# Reading mutations in a nanobody against an Lrp/AsnC ligand binding domain

The target is an Lrp/AsnC ligand binding domain-containing protein from Tateyamaria omphalii, possibly just one domain of it.

Target sequence: MTTCVFIQIRCRPGSTYKVAEEIALREIHSELYSTSGDYDLLTKVYIPEGQDVGKYINDELLDIEGIERSLTTMTFKVF

Starting nanobody: QVQLVESGGGLVQAGGSLRLSCAASGSISSINTMGWYRQAPGKQRELVAAIFSDGRTRYADSVKGRFTISRDNAKNTVYLQMNSLKPGDTAVYYCNLNQFEGGYLVKYWGQGTQVTVSS

The predicted pose of the binder on its target:
Amino acid sequence: MTTCVFIQIRCRPGSTYKVAEEIALREIHSELYSTSGDYDLLTKVYIPEGQDVGKYINDELLDIEGIERSLTTMTFKVF
Amino acid sequence: QVQLVESGGGLVQAGGSLRLSCAASGSISSINTMGWYRQAPGKQRELVAAIFSDGRTRYADSVKGRFTISRDNAKNTVYLQMNSLKPGDTAVYYCNLNQFEGGYLVKYWGQGTQVTVSS
């Protein structure tokens, strides 16, 4: 069963487009949006079966220059 | 809408060179990323090189020093100069353009061009 997570990303001022472009190159997200509020980007990611969610996100996404913080929301059930 | 047309693929001996071109047409944002991906039989598609609208570049470790990506913004065309080719570079090469449309990232892909490197 593939795990679906949503990740909100806060970028350094002026870095949002650069971060978004880097995320796009990685091909790990299913959707990527620019957003208003405390975070700058919202991305939906399906974690490959058998992968540790936290390790996968850290290895595949969070090393991108310009990310200040992130918030991962796990999903459990689709209604 | 964006259409991407690749050219320049072919058969080359190991150690040789090829130059790929990809022309983009349609509704192209001034802020976009163009790049090249490749897929060998039985393998997942992988990033080869990308160039941002501001000129910054990224390369896969396996091609650094051998491949050079460049772009002509006036023609909306991206180029990949491939030198010192190895049999392991054999793949279908796909042009890619990423841009935001209405707050949503949209990815466009070419149909691909075959590169075959014989030993």

The target's site spans a helical stretch from Y17 to R26, a loop holding E27 and H29, and a strand from S30 to S34. Both chains are numbered sequentially, without an antibody numbering scheme. All structures and outcomes here are computed predictions, and none comes from an experiment.

Every mutation is in the nanobody, and each mutant is compared with the parent sequence, the best design up to that point.

## 1. N98F

N98 in CDR3 rests on target A24. Does N98F favour or disfavour binding?

Result: Neither, in the prediction. The ring reaches target E21 and L25 as well as A24, but binder K107 loses its hydrogen bond to A24's backbone. These changes may cancel.

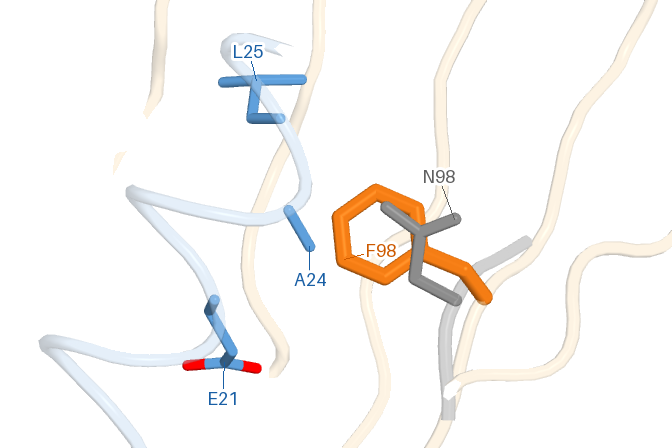
N98F beside target E21, A24 and L25, with the old side chain grey, the new one orange and target residues blue. Each close-up shows one of several predicted models, with close polar atoms joined by dashes; only those that persist from model to model count as bonds in the text.

## 2. F52E

F52 in CDR2 lies against target E21, E22 and L25. Would F52E be a gain or a loss?

Result: A predicted loss, with no reliable binding pose. Glutamate probably suffers from bringing negative charge close to two acidic target residues.

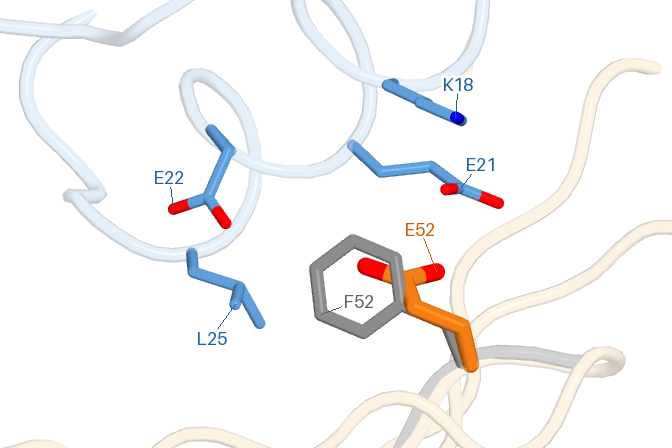
F52E, overlaid on the parent's pose, with target K18, E21, E22 and L25.

## 3. N98D, F100W, G103R, Y104F

In CDR3, N98 touches target A24, F100 touches A20, G103 hydrogen-bonds backbone to backbone with S34, and Y104 touches E31 and Y33. What is the verdict on N98D, F100W, G103R and Y104F together?

Result: Detrimental, as modelled. The mutant cannot be placed with confidence, and no single mutation can be blamed.

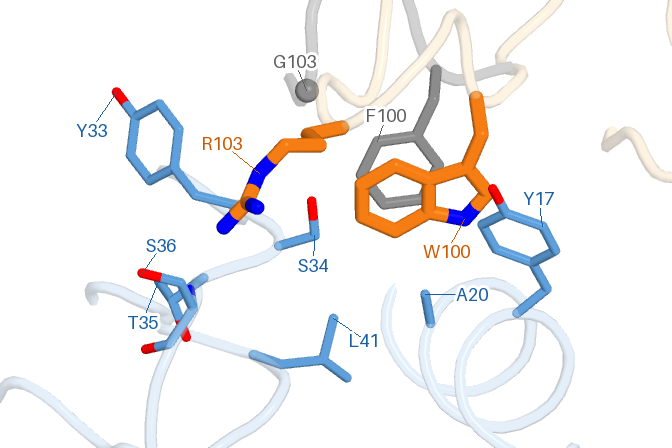
F100W and G103R with target Y17, A20, Y33, S34, T35, S36 and L41.

## 4. R58K

R58 in CDR2 forms a salt bridge with target E22 and sits near the like-charged R26. Does R58K help or hinder binding?

Result: Neither, by computation. Lysine keeps both the attraction and the repulsion, which likely explains the tie. Binder T33 also picks up contact with target L25.

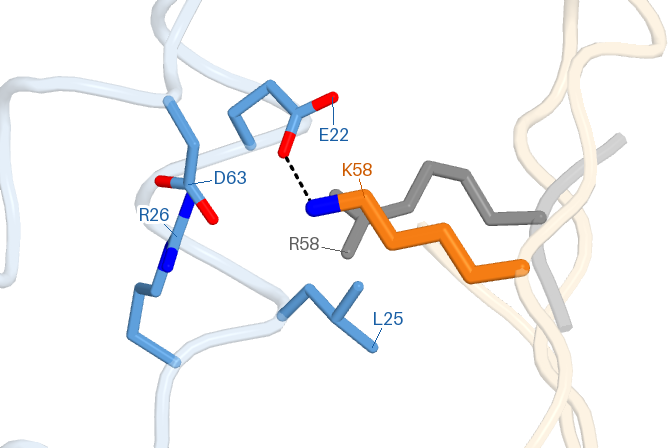
R58K with target E22, L25, R26 and D63.

## 5. F100T

F100 in CDR3 presses against target A20. Is F100T a gain or a loss?

Result: A loss is predicted, and the pose becomes uncertain. Threonine is probably too small and polar to cover the surface beneath the ring.

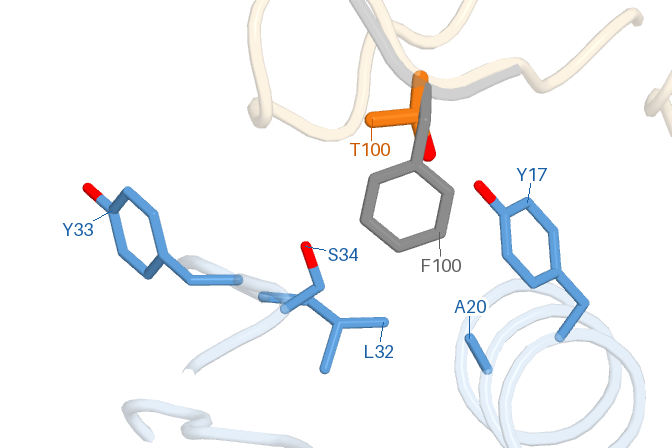
F100T, overlaid on the parent's pose, with target Y17, A20, L32, Y33 and S34.

## 6. Y104I

Y104 in CDR3 contacts E31 and Y33 on the target's strand. Verdict on Y104I?

Result: Predicted to be beneficial, so this mutant becomes the parent sequence. Isoleucine touches only Y33, and binder I31 loses contact with target Y17, so the contacts do not explain the gain. A β-branched residue may suit the extended backbone here.

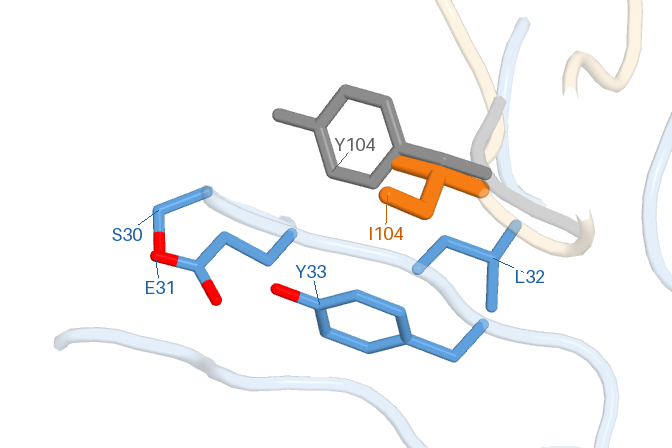
Y104I with target S30, E31, L32 and Y33.

## 7. F52Y, N98G, F100L, K107Y

F52 meets the target's helix, N98 and K107 contact its A24, and F100 now covers its Y17, A20, Y33 and S34. Do F52Y, N98G, F100L and K107Y together favour or disfavour binding?

Result: They strongly disfavour predicted binding, leaving no dependable pose. Lost packing at 98 and 100 could contribute, but the effects cannot be separated.

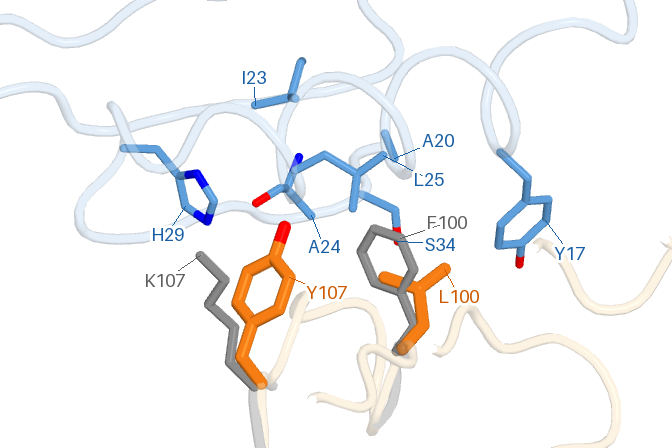
F100L and K107Y, overlaid on the parent's pose, with target Y17, A20, I23, A24, L25, H29 and S34.

## 8. R58K

With I104 in place, R58 still pairs with target E22. Would R58K be a gain or a loss now?

Result: Neither one is predicted. Lysine keeps the salt bridge and sits near target R26, while binder I31 regains target Y17. Either positive side chain seems to serve.

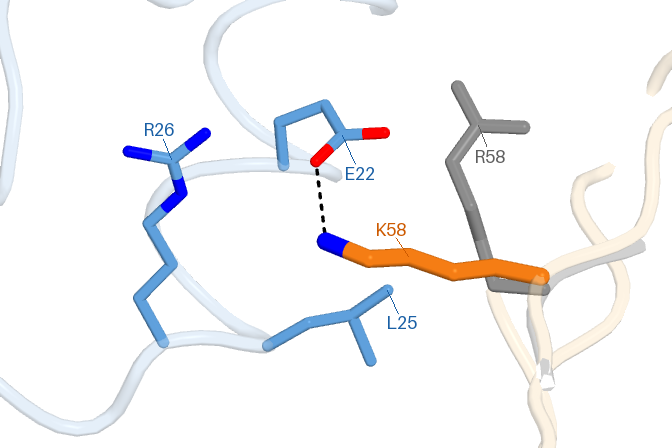
R58K with target E22, L25 and R26.

## 9. N32H, R56E, N98M, I104W

N32 in CDR1 grazes target E21, and R56 in CDR2 pairs with E21 beside the like-charged K18. N98 touches target A24, and I104 touches Y33. How do N32H, R56E, N98M and I104W fare together?

Result: Neutral, in the model. Binder E56 and D54 form salt bridges with target K18, and M98 spreads over E21, A24 and L25. However, H32 and W104 make no lasting contact, and G103 loses its bond to target S34. Gains on the helix may offset losses on the strand.

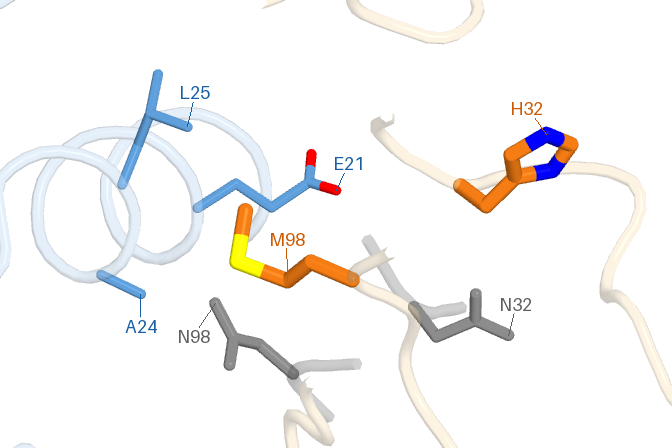
N98M and N32H with target E21, A24 and L25.

## 10. T33Y, F52R, F100Y, G103L

T33 in CDR1 hydrogen-bonds to target E21, F52 lies on the helix, F100 spans helix and strand, and G103 bonds to target S34. Do T33Y, F52R, F100Y and G103L together help or hinder binding?

Result: They are predicted to hinder it greatly, and no trustworthy pose emerges. Crowding at 33 or 103 is plausible, though neither mutation is isolated.

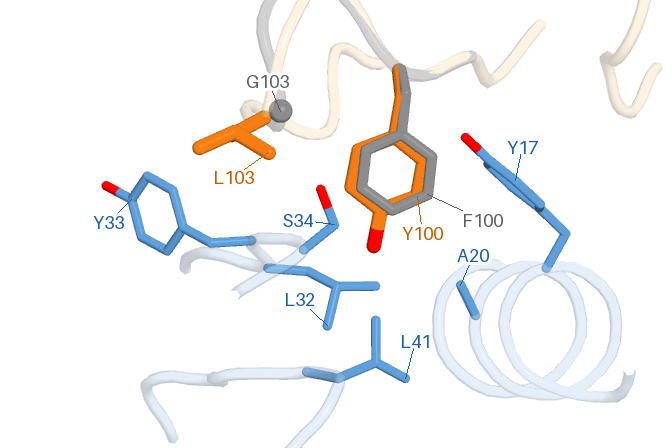
F100Y and G103L, overlaid on the parent's pose, with target Y17, A20, L32, Y33, S34 and L41.

## 11. F52S

F52 still covers target E21, E22 and L25. Would F52S be a gain or a loss?

Result: A large computed loss, with the binder's placement uncertain. This parent sequence apparently relies on the ring's packing, which a small serine cannot supply.

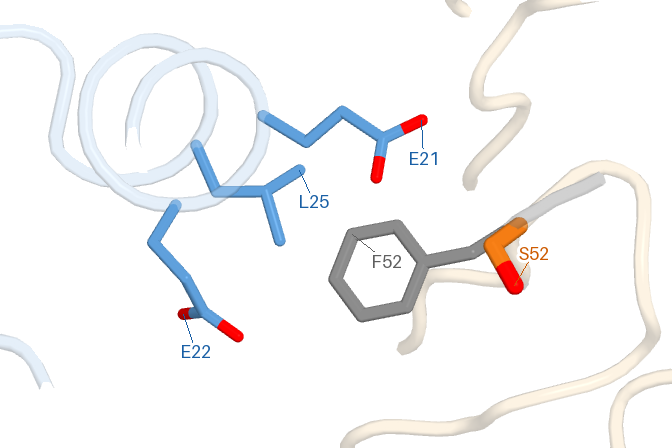
F52S, overlaid on the parent's pose, with target E21, E22 and L25.

## 12. N32S, F52S, F100W, L105M

N32 brushes target E21, F52 lies on the helix, and F100 spans helix and strand. L105 in CDR3 touches target A24 and L32 and bonds to L32's backbone. Verdict on N32S, F52S, F100W and L105M together?

Result: Highly beneficial, as predicted, and this is the new parent sequence. W100 adds contact with target L32, and M105 adds A20 and H29. S32 bonds through its backbone to target E21, while S52 touches E21 and L25. In the framework, Y37 shifts its hydrogen bond from target L25 to E27, and R45 loses its salt bridge to E27.

Fuller CDR3 packing may make the ring at 52 dispensable. No mutation earns the credit alone, but the harm of F52S evidently depends on context.

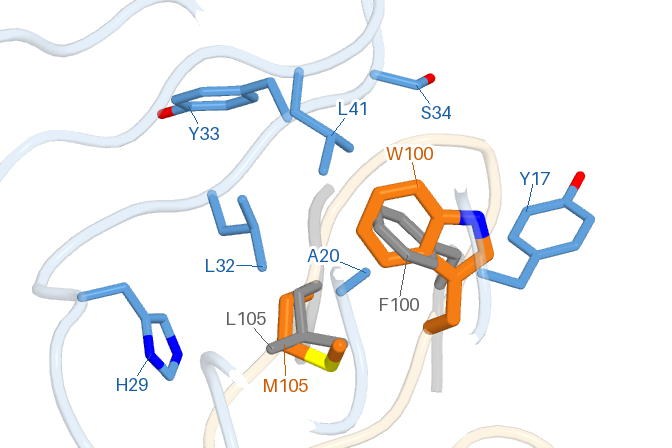
F100W and L105M with target Y17, A20, H29, L32, Y33, S34 and L41.

## 13. S32T, S52N, R56G, N98K

S32 and S52 contact target E21, R56 forms salt bridges with E21 and E22, and N98 touches A24 and hydrogen-bonds to E27. Do S32T, S52N, R56G and N98K together favour or disfavour binding?

Result: They sharply disfavour modelled binding. K98 gains a salt bridge to target E27, but T32 and G56 lose touch, N52 scarcely reaches E21, and binder S53 loses its bond to E21. Losing these contacts around E21 probably outweighs the new charge pair.

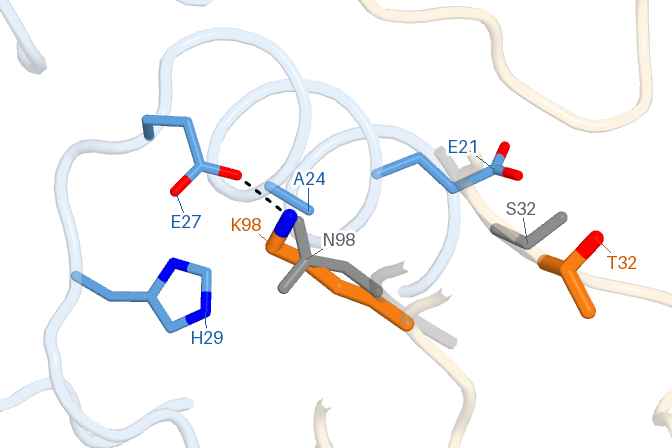
N98K and S32T with target E21, A24, E27 and H29.

## 14. N96R

N96, at the base of CDR3, only just reaches target E27. Is N96R a gain or a loss?

Result: A predicted gain, and it is carried forward. The longer, positive arginine takes over the salt bridge to E27 from binder K107, which now hydrogen-bonds to the backbone of target H29 and S30. This division of labour likely explains the benefit.

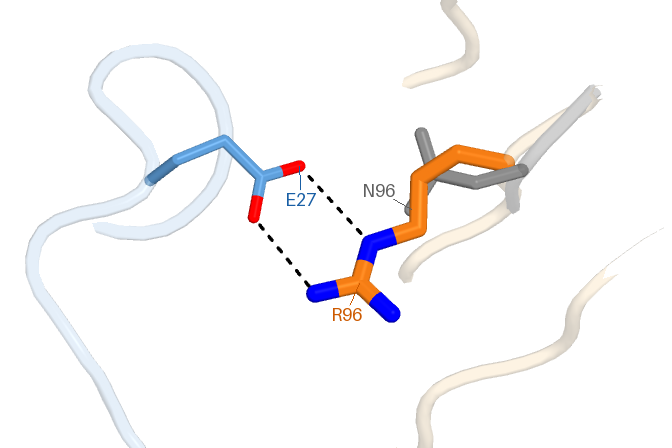
N96R with target E27.

## 15. G102R

G102 in CDR3 has no persistent contact with the target. What is the verdict on G102R?

Result: Neutral, by computation, so G102 stays. Arginine also finds no steady partner, presumably because it faces solvent.

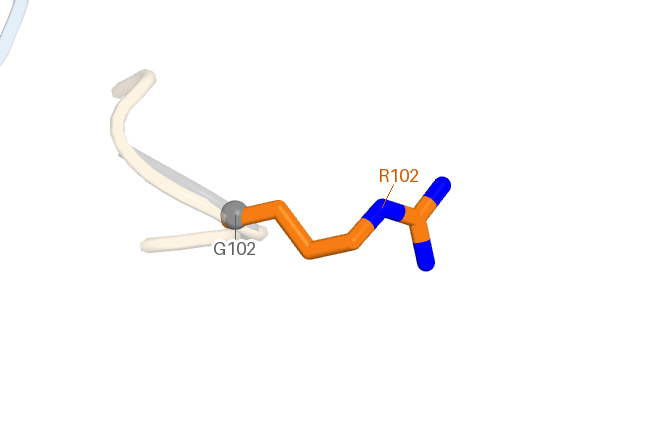
G102R, with no target residue near enough to be drawn.

## 16. G103D

G103 shares a backbone hydrogen bond with target S34. Does G103D help or hinder binding?

Result: It markedly hinders predicted binding. Aspartate keeps the bond and leans on S34, and W100 reaches target L41. But M105 loses target A24 and H29, and S32 loses its bond to E21. Adding a side chain here may push the binder out of position.

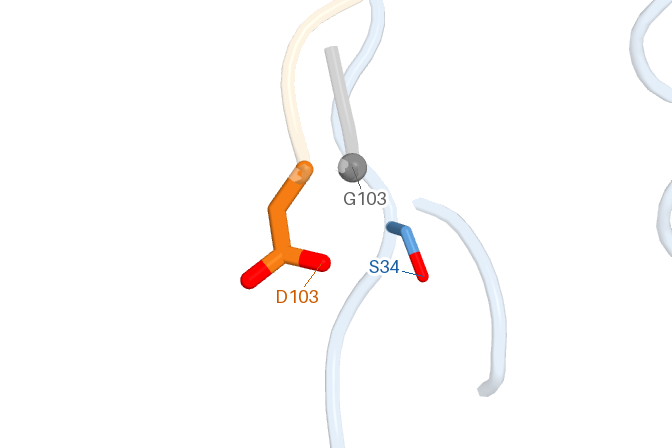
G103D with target S34.

## 17. I31L

I31 in CDR1 rests against target Y17. Would I31L be a gain or a loss?

Result: A large loss is predicted. Leucine still touches Y17 and W100 reaches target L41, but S32 loses its bond to target E21 and M105 loses H29. Leucine's different branching may shift the pose, although these small changes hardly explain so large a drop.

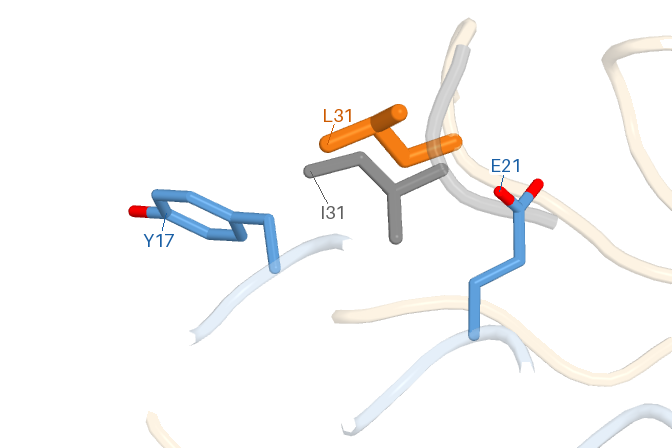
I31L with target Y17 and E21.

## What this target wants

The best design is mutant 14, carrying N32S, F52S, N96R, F100W, Y104I and L105M. It is predicted to bind far better than the starting nanobody, with a confidently modelled interface.

Final sequence: QVQLVESGGGLVQAGGSLRLSCAASGSISSISTMGWYRQAPGKQRELVAAISSDGRTRYADSVKGRFTISRDNAKNTVYLQMNSLKPGDTAVYYCRLNQWEGGIMVKYWGQGTQVTVSS

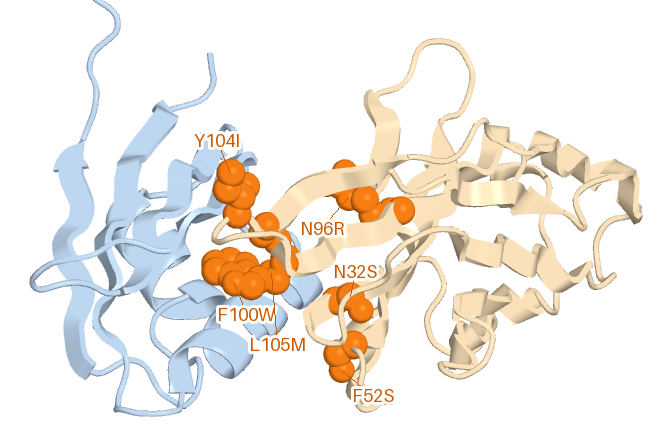
The final complex, with the target pale blue, the binder pale orange and side chains that differ from the start as orange spheres.

The predictions favour large hydrophobic side chains between the target's helix and strand. Binder W100 covers target Y17, A20 and L32 to S34, while M105 covers A20, A24, H29 and L32. The backbones of G103 and M105 bond to the strand, with isoleucine preferred to tyrosine between them.

They also favour positive and polar partners for the target's glutamates: R96 and N98 for E27, R56 for E21 and E22, and S32 and S53 for E21. Binder D54 answers target K18. Positions 58 and 102 appear more forgiving.

The predictions argue against threonine at 100, aspartate at 103, leucine at 31 and glutamate at 52. Serine at 52 is favoured only alongside the mutations that arrive with it at 32, 100 and 105.